# A nanobody against Protofrankia profilin

Target, profilin from Protofrankia (possibly a single domain): MGGIQAGRRLTPHPIGHNGGTWAASAGFPLREGEGLRIVRLFNDPSGVFTSSVTVDGTTYAGIKGDSQSIYGKKGSSGVILAKTAQTVLVGVYDEGQQPGTAALVVENLAECLREQAY

Starting nanobody, numbered sequentially along the chain: QVQLQESGGGLVQAGGSLRLSCTASGRTFINYDMGWFRQAPGKEREFVATVSWDGSSTDYADSVKGRFTISRDNAKNTVYLQMNSLKPEDTAVYYCAARLFVLPGPSERYYYWGQGTQVTVSS

Here is the predicted structure of the unmutated complex.
């Protein structure tokens, strides 16, 4: 048995720097104001340790942040944000997924976008 | 960067079958929708088939529906085009292409392209 474990699939969702969901992410359940608040976290990434990350009404405690990536955690669940030139990718994982694997999914897609200047 | 290499082309009689392969190297294959295109001499490159990054969606040009099947194997970083009931009109250079699945709109073009593999269908 070669290859990657077939577990739950994490699909990162891009949002624009205006806070709006790109068409490829239609149906991603952000509440009003959350998209823009997520983008604005990158104005002061270290502030996540005091202000947290909220996605679809769920609040995650900040555990790590810099100008490119912000991570939050709530129990066995978490969120990974990766900023690119035109987007912030949002990945939410739960107890069925390993945090390290989830981070690789989001960060690898962010790097693909950066290669094409997105 | 993604580098694409096609293989499996060749000469085949009308009514026959070929399976094309396209192996990707470089950055994460799972992030890309994959497509097959073809170009006959003196003609514009035309769309043949596409498969979404997760394999959940496929689409085909009308001229190949029912005869061609696109598939992908993410563990092998490979996309396939099974071509059955081949016709002389299918003669072309076949190209594999990739685009990021998260890019907005159907107007986004495939960014990475292979060198192509020749398929020749004799009557």

All structures and binding effects described here were computed, and none was measured.

## 1. p.Tyr32Asn/p.Leu100Ile/p.Leu103Phe

Binder Tyr32 in CDR1 rested on target Cys112. In CDR3, Leu100 lay against the target's helical Cys112, Leu113 and Gln116, and Leu103 met target Tyr118. Benchmarked against the starting design, the variant ranked far lower for predicted binding and was dropped. It had no reliable binding pose. Losing a ring, moving a branch point or adding bulk could each have spoiled the fit.

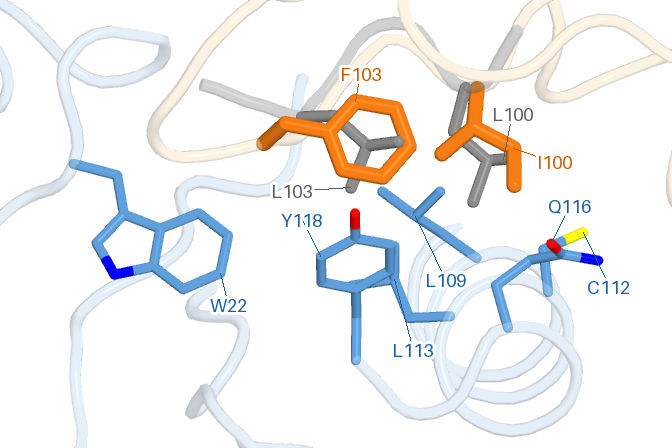
p.Leu100Ile and p.Leu103Phe are shown near target Cys112, Leu113, Gln116 and Tyr118, with old side chains gray, new ones orange and target residues blue. Here and below, any dashes link polar atoms that lie close in one sampled model; only those that persist from model to model count as bonds in the text.

## 2. p.Asn31Ile

Binder Asn31 in CDR1 sat against Leu109 and Cys112 on the target helix. The p.Asn31Ile variant showed much poorer predicted binding and was discarded. The complex could not be modelled with confidence. A hydrophobic residue might seem suited to this patch, but isoleucine branches close to the backbone and may have been the wrong shape.

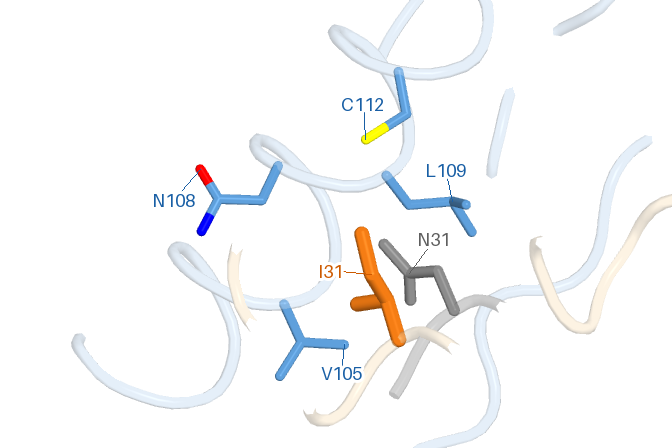
p.Asn31Ile is shown with target Val105, Asn108, Leu109 and Cys112.

## 3. p.Asn31His

The same asparagine, beside target Leu109 and Cys112, became histidine. The predicted effect on binding was strongly unfavorable, so the starting design was retained. Again no dependable pose emerged. Histidine's polar ring may have been a poor match for these largely nonpolar neighbors.

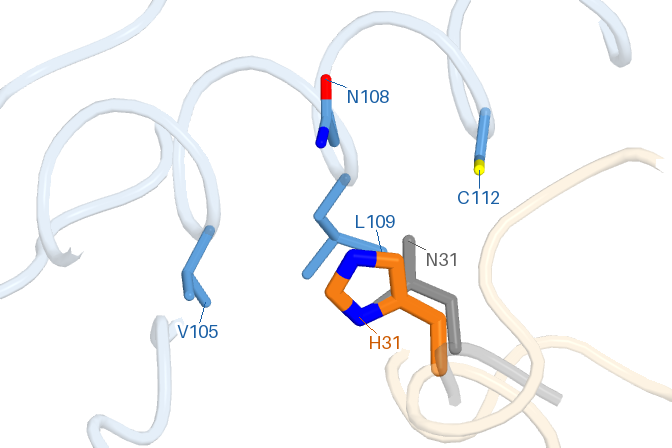
p.Asn31His is shown with target Val105, Asn108, Leu109 and Cys112.

## 4. p.Arg27Lys/p.Phe101Met/p.Pro104Phe

Binder Arg27 in CDR1 lay along target Glu111, Cys112 and Glu115, forming a salt bridge with Glu115. In CDR3, Phe101 touched target Thr11 and Leu109, and Pro104 touched target Trp22. The computed consequence was greatly weakened binding, and the variant was set aside. Its placement on the target was uncertain. Lysine kept the charge, while CDR3 lost one ring and gained another, but the effects could not be separated.

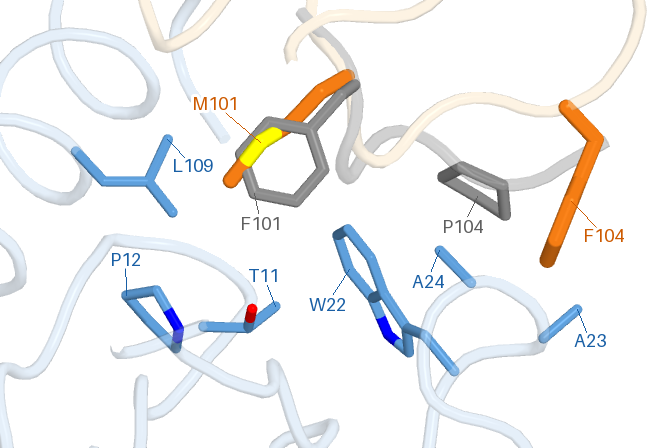
p.Pro104Phe and p.Phe101Met are overlaid on the earlier design's pose near target Thr11, Trp22, Ala24 and Leu109.

## 5. p.Asp54Glu/p.Pro104Ile/p.Tyr112Ala

Binder Asp54 in CDR2 grazed target Arg9. In CDR3, Pro104 rested on target Trp22, and Tyr112 brushed target Glu115 and Gln116. With these mutations, predicted affinity fell, and the starting design stayed in place.

Glu54 and Ala112 made no lasting contact, and Ile104 moved onto target Ala24. Binder Ile30 gained target Arg9, and Leu103 gained target Leu113. However, binder Gln1 lost its backbone hydrogen bond to target Glu115, Arg27 left target Glu111, and Asn31 left target Cys112. This loosening along the helix may have outweighed the gains.

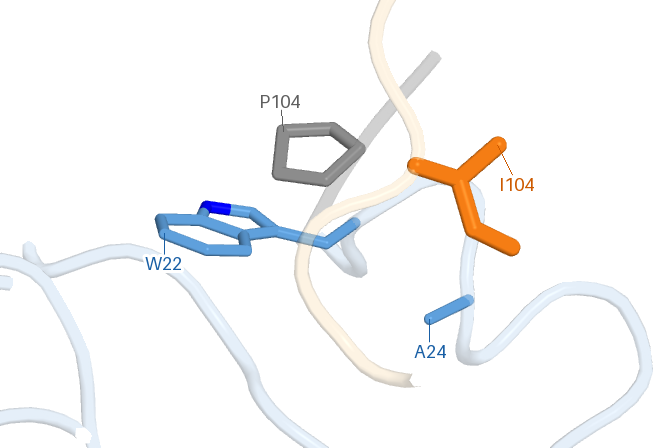
p.Pro104Ile is shown with target Trp22 and Ala24.

## 6. p.Pro104Arg

Binder Pro104, which touched Trp22 in a target loop, was replaced alone. The mutation was expected to leave binding about the same and was not adopted.

Arg104 only skimmed target Ala23 and Ala24. Binder Leu103 reached target Leu113, Tyr111 hydrogen-bonded to target Tyr118, and Tyr112 settled on target Gln116. Meanwhile, binder Arg27 lost its packing along the helix. Gains and losses apparently balanced, suggesting that the proline's contact was dispensable.

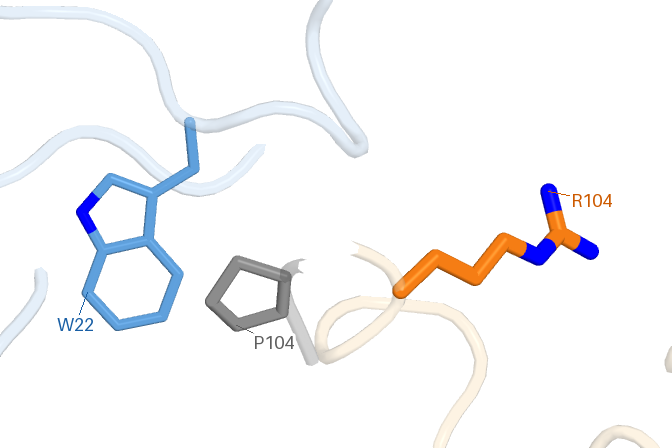
p.Pro104Arg is shown with target Trp22.

## 7. p.Asp54Thr

Binder Asp54, in marginal contact with target Arg9, became a neutral threonine. Against the best design so far, the variant ranked about equally for predicted binding and was not kept. Thr54 had no persistent target contact, and binder Leu100 slipped off target Gln116. A negative charge near Arg9 therefore seemed unnecessary.

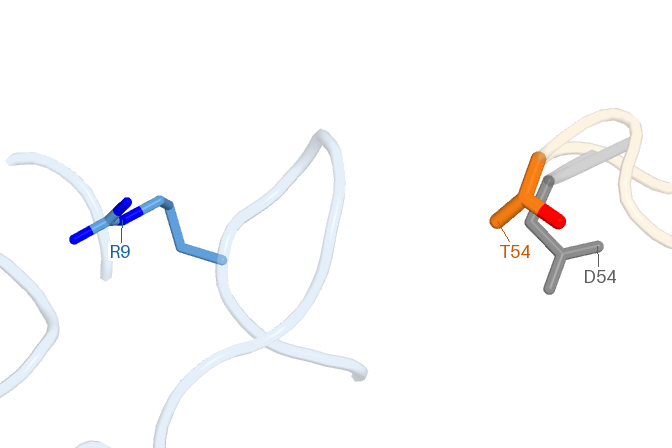
p.Asp54Thr is shown with target Arg9.

## 8. p.Leu100Ile/p.Val102Leu/p.Tyr111Phe

In the binder's CDR3, Leu100 covered target Cys112, Leu113 and Gln116, and Tyr111 also met Gln116. Val102 sat between the target's strand residue Pro14 and its helical Leu109 and Leu113. The variant showed far poorer predicted binding and was dropped. No trustworthy pose was found. All these mutations were chemically conservative, which suggested that shape mattered here, although none was isolated.

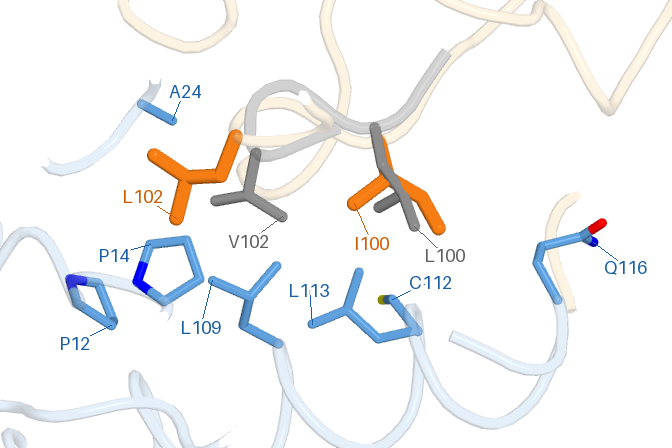
p.Val102Leu and p.Leu100Ile are shown with target Pro14, Leu109, Cys112, Leu113 and Gln116.

## 9. p.Arg27Tyr/p.Leu100Tyr/p.Val102Gly

These mutations replaced the binder's salt bridge to target Glu115, its leucine over target Cys112 and Leu113, and its valine beside target Pro14 and Leu109. The modelled effect on binding was strongly unfavorable, and none was carried forward. The binder had no well-defined position. Tyr100 may have crowded the helix, while Gly102 would have removed a nonpolar side chain and made the loop more flexible.

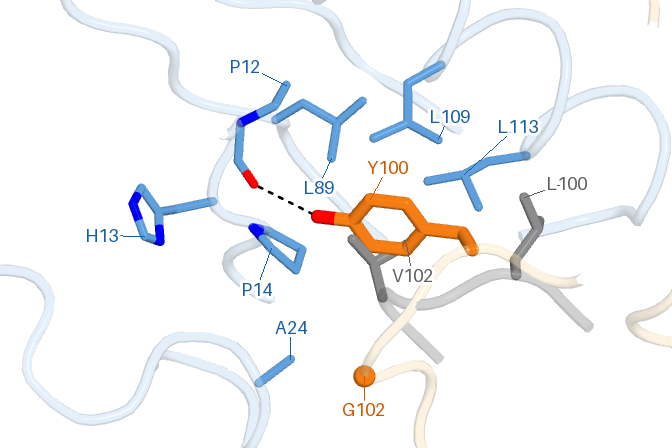
p.Leu100Tyr and p.Val102Gly are shown with target Pro14, Leu89, Leu109 and Leu113.

## 10. p.Asp54Ser

Binder Asp54, at the fringe of target Arg9, became serine. The predicted consequence was weakened binding, so the starting design remained the best design so far. Ser54 held no steady contact, and binder Tyr112 gained a hydrogen bond to target Glu115. The contacts did not explain the decline, since threonine had removed the same charge with little effect.

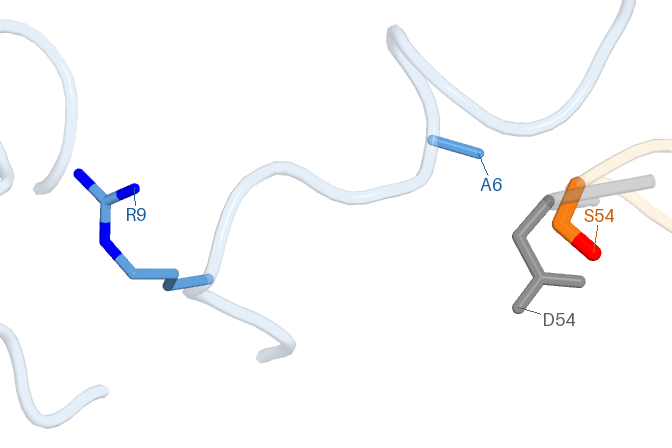
p.Asp54Ser is shown with target Ala6 and Arg9.

## 11. p.Arg27Gln/p.Tyr32Thr/p.Leu100Gln

Binder Arg27, Tyr32 and Leu100 all touched target Cys112, with Arg27 also pairing with target Glu115 and Leu100 reaching target Leu113 and Gln116. With these replacements, computed affinity fell sharply, and the variant was discarded. No convincing complex formed in the model. Putting neutral polar groups around Cys112 plausibly cost hydrophobic packing, and Gln27 could not form a salt bridge.

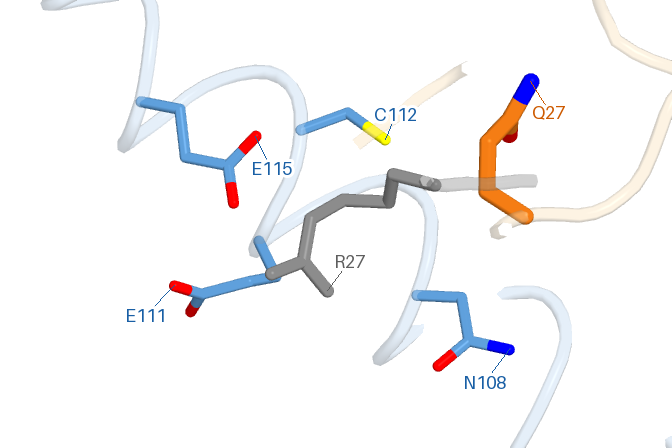
p.Arg27Gln is shown with target Asn108, Glu111, Cys112 and Glu115.

## 12. p.Asn31Phe

Binder Asn31, against target Leu109 and Cys112, became phenylalanine. The mutation was expected to improve binding, and this variant became the best design so far.

Phe31 lay on target Val105, Asn108 and Leu109, farther along the helix. Binder Thr28 picked up target Cys112, while Arg27 lost its packing on target Glu111, Cys112 and Glu115. A flat, nonpolar ring probably covered this patch in a way that neither branched isoleucine nor polar histidine could.

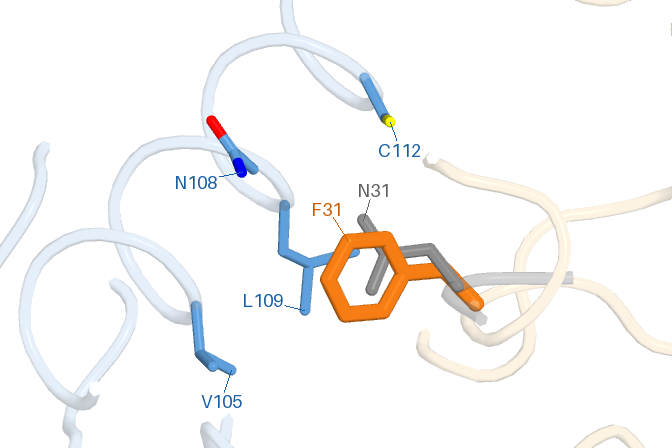
p.Asn31Phe is shown with target Val105, Asn108, Leu109 and Cys112.

## 13. p.Phe31Tyr/p.Ser56Asp/p.Tyr111Asn

Binder Phe31 rested on target Val105, Asn108 and Leu109, Ser56 in CDR2 had no stable contact, and Tyr111 met target Gln116. Benchmarked against the p.Asn31Phe design, the variant ranked lower for predicted binding and was not kept.

Tyr31 preserved the ring's packing and added a hydrogen bond to the backbone of target Val105. Asp56 stayed out of contact, and Asn111 only grazed Gln116. Binder Trp53 gained target Arg9, but Phe101 lost target Thr11. That loss, or the cost of stripping water from the new hydroxyl, may have contributed, though no single mutation could be blamed.

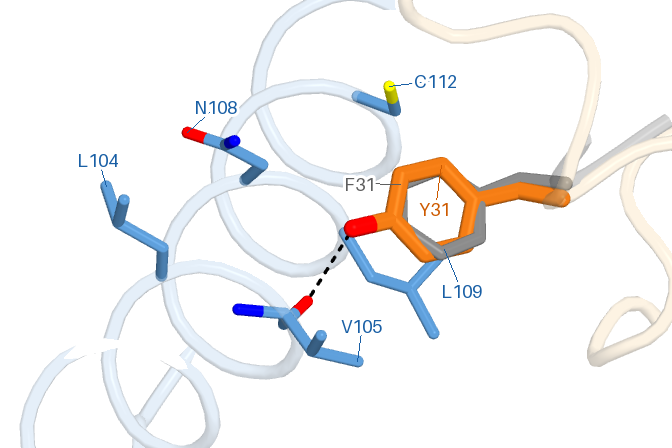
p.Phe31Tyr is shown with target Val105, Asn108, Leu109 and Cys112.

## 14. p.Trp53His/p.Pro104Arg/p.Tyr111Ala

Binder Trp53 in CDR2 touched target Thr11, while Pro104 and Tyr111 touched target Trp22 and Gln116, respectively. The variant showed better predicted binding than the p.Asn31Phe design and became the best design so far, carrying all four mutations.

His53 made no sustained contact, Arg104 skimmed target Ala23 and Ala24, and Ala111 brushed target Gln116. Binder Leu103 gained packing on target Leu113. Trimming peripheral bulk may have let CDR3 settle better. However, p.Pro104Arg alone had produced the same Leu103 contact without a predicted benefit, so the contacts did not fully explain the gain.

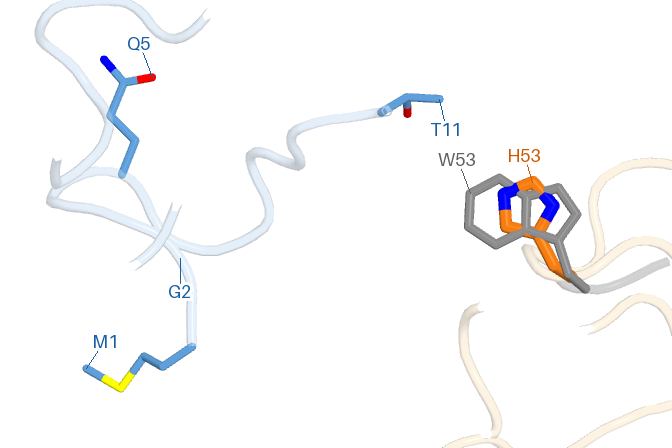
p.Trp53His is shown with target Met1, Gly2, Gln5 and Thr11.

## 15. p.Tyr32Leu/p.Leu100Gly/p.Tyr112Pro

Binder Leu100 lay on target Cys112 and Leu113. Binder Tyr32 lightly touched target Cys112 and Gln116, as binder Tyr112 did target Glu115 and Gln116. The predicted effect on binding was strongly unfavorable, and the mutations were dropped. The pose could no longer be assigned reliably. Glycine removed a central hydrophobic side chain, and proline may have distorted the base of CDR3.

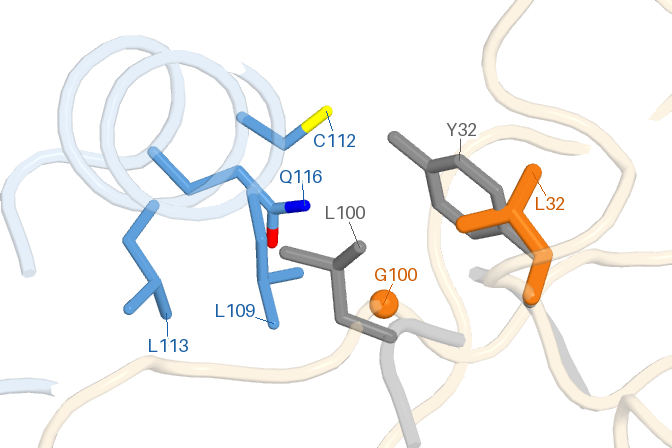
p.Leu100Gly and p.Tyr32Leu are overlaid on the earlier design's pose near target Leu109, Cys112, Leu113 and Gln116.

## The final design

The best design overall was variant 14, p.Asn31Phe/p.Trp53His/p.Pro104Arg/p.Tyr111Ala. Its predicted binding was far better than the starting design's, and its interface was modelled with confidence.

Final sequence: QVQLQESGGGLVQAGGSLRLSCTASGRTFIFYDMGWFRQAPGKEREFVATVSHDGSSTDYADSVKGRFTISRDNAKNTVYLQMNSLKPEDTAVYYCAARLFVLRGPSERYAYWGQGTQVTVSS

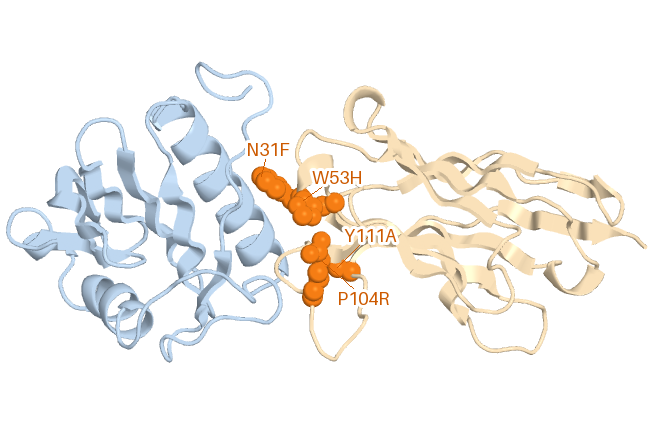
The whole final complex is shown with the target pale blue, the binder pale orange and side chains that differ from the start as orange spheres.

## What this target wants from a binder

The predictions favored nonpolar coverage of the target helix from Val105 to Leu113. At binder position 31 they favored phenylalanine, the only mutation that improved predicted binding alone. Isoleucine and histidine were strongly disfavored there, and tyrosine fared worse than phenylalanine when combined with other mutations.

A hydrophobic stretch of CDR3 carried most of the remaining interface. Leu100 covered target Cys112 and Leu113, and Phe101 covered Thr11 and Leu109. Val102 met target Pro14, Leu109 and Leu113, while Leu103 met Trp22, Leu113 and Tyr118. Alongside them, binder Thr28 touched target Cys112, and Gln1 made a backbone hydrogen bond to target Glu115.

The predictions favored leaving binder positions 100 to 103 intact. Every variant that altered them fared far worse, even with conservative replacements, although each carried several mutations. Serine at binder position 54 was also disfavored. The periphery offered more freedom, as His53, Arg104 and Ala111 were favored together despite making little direct contact with the target.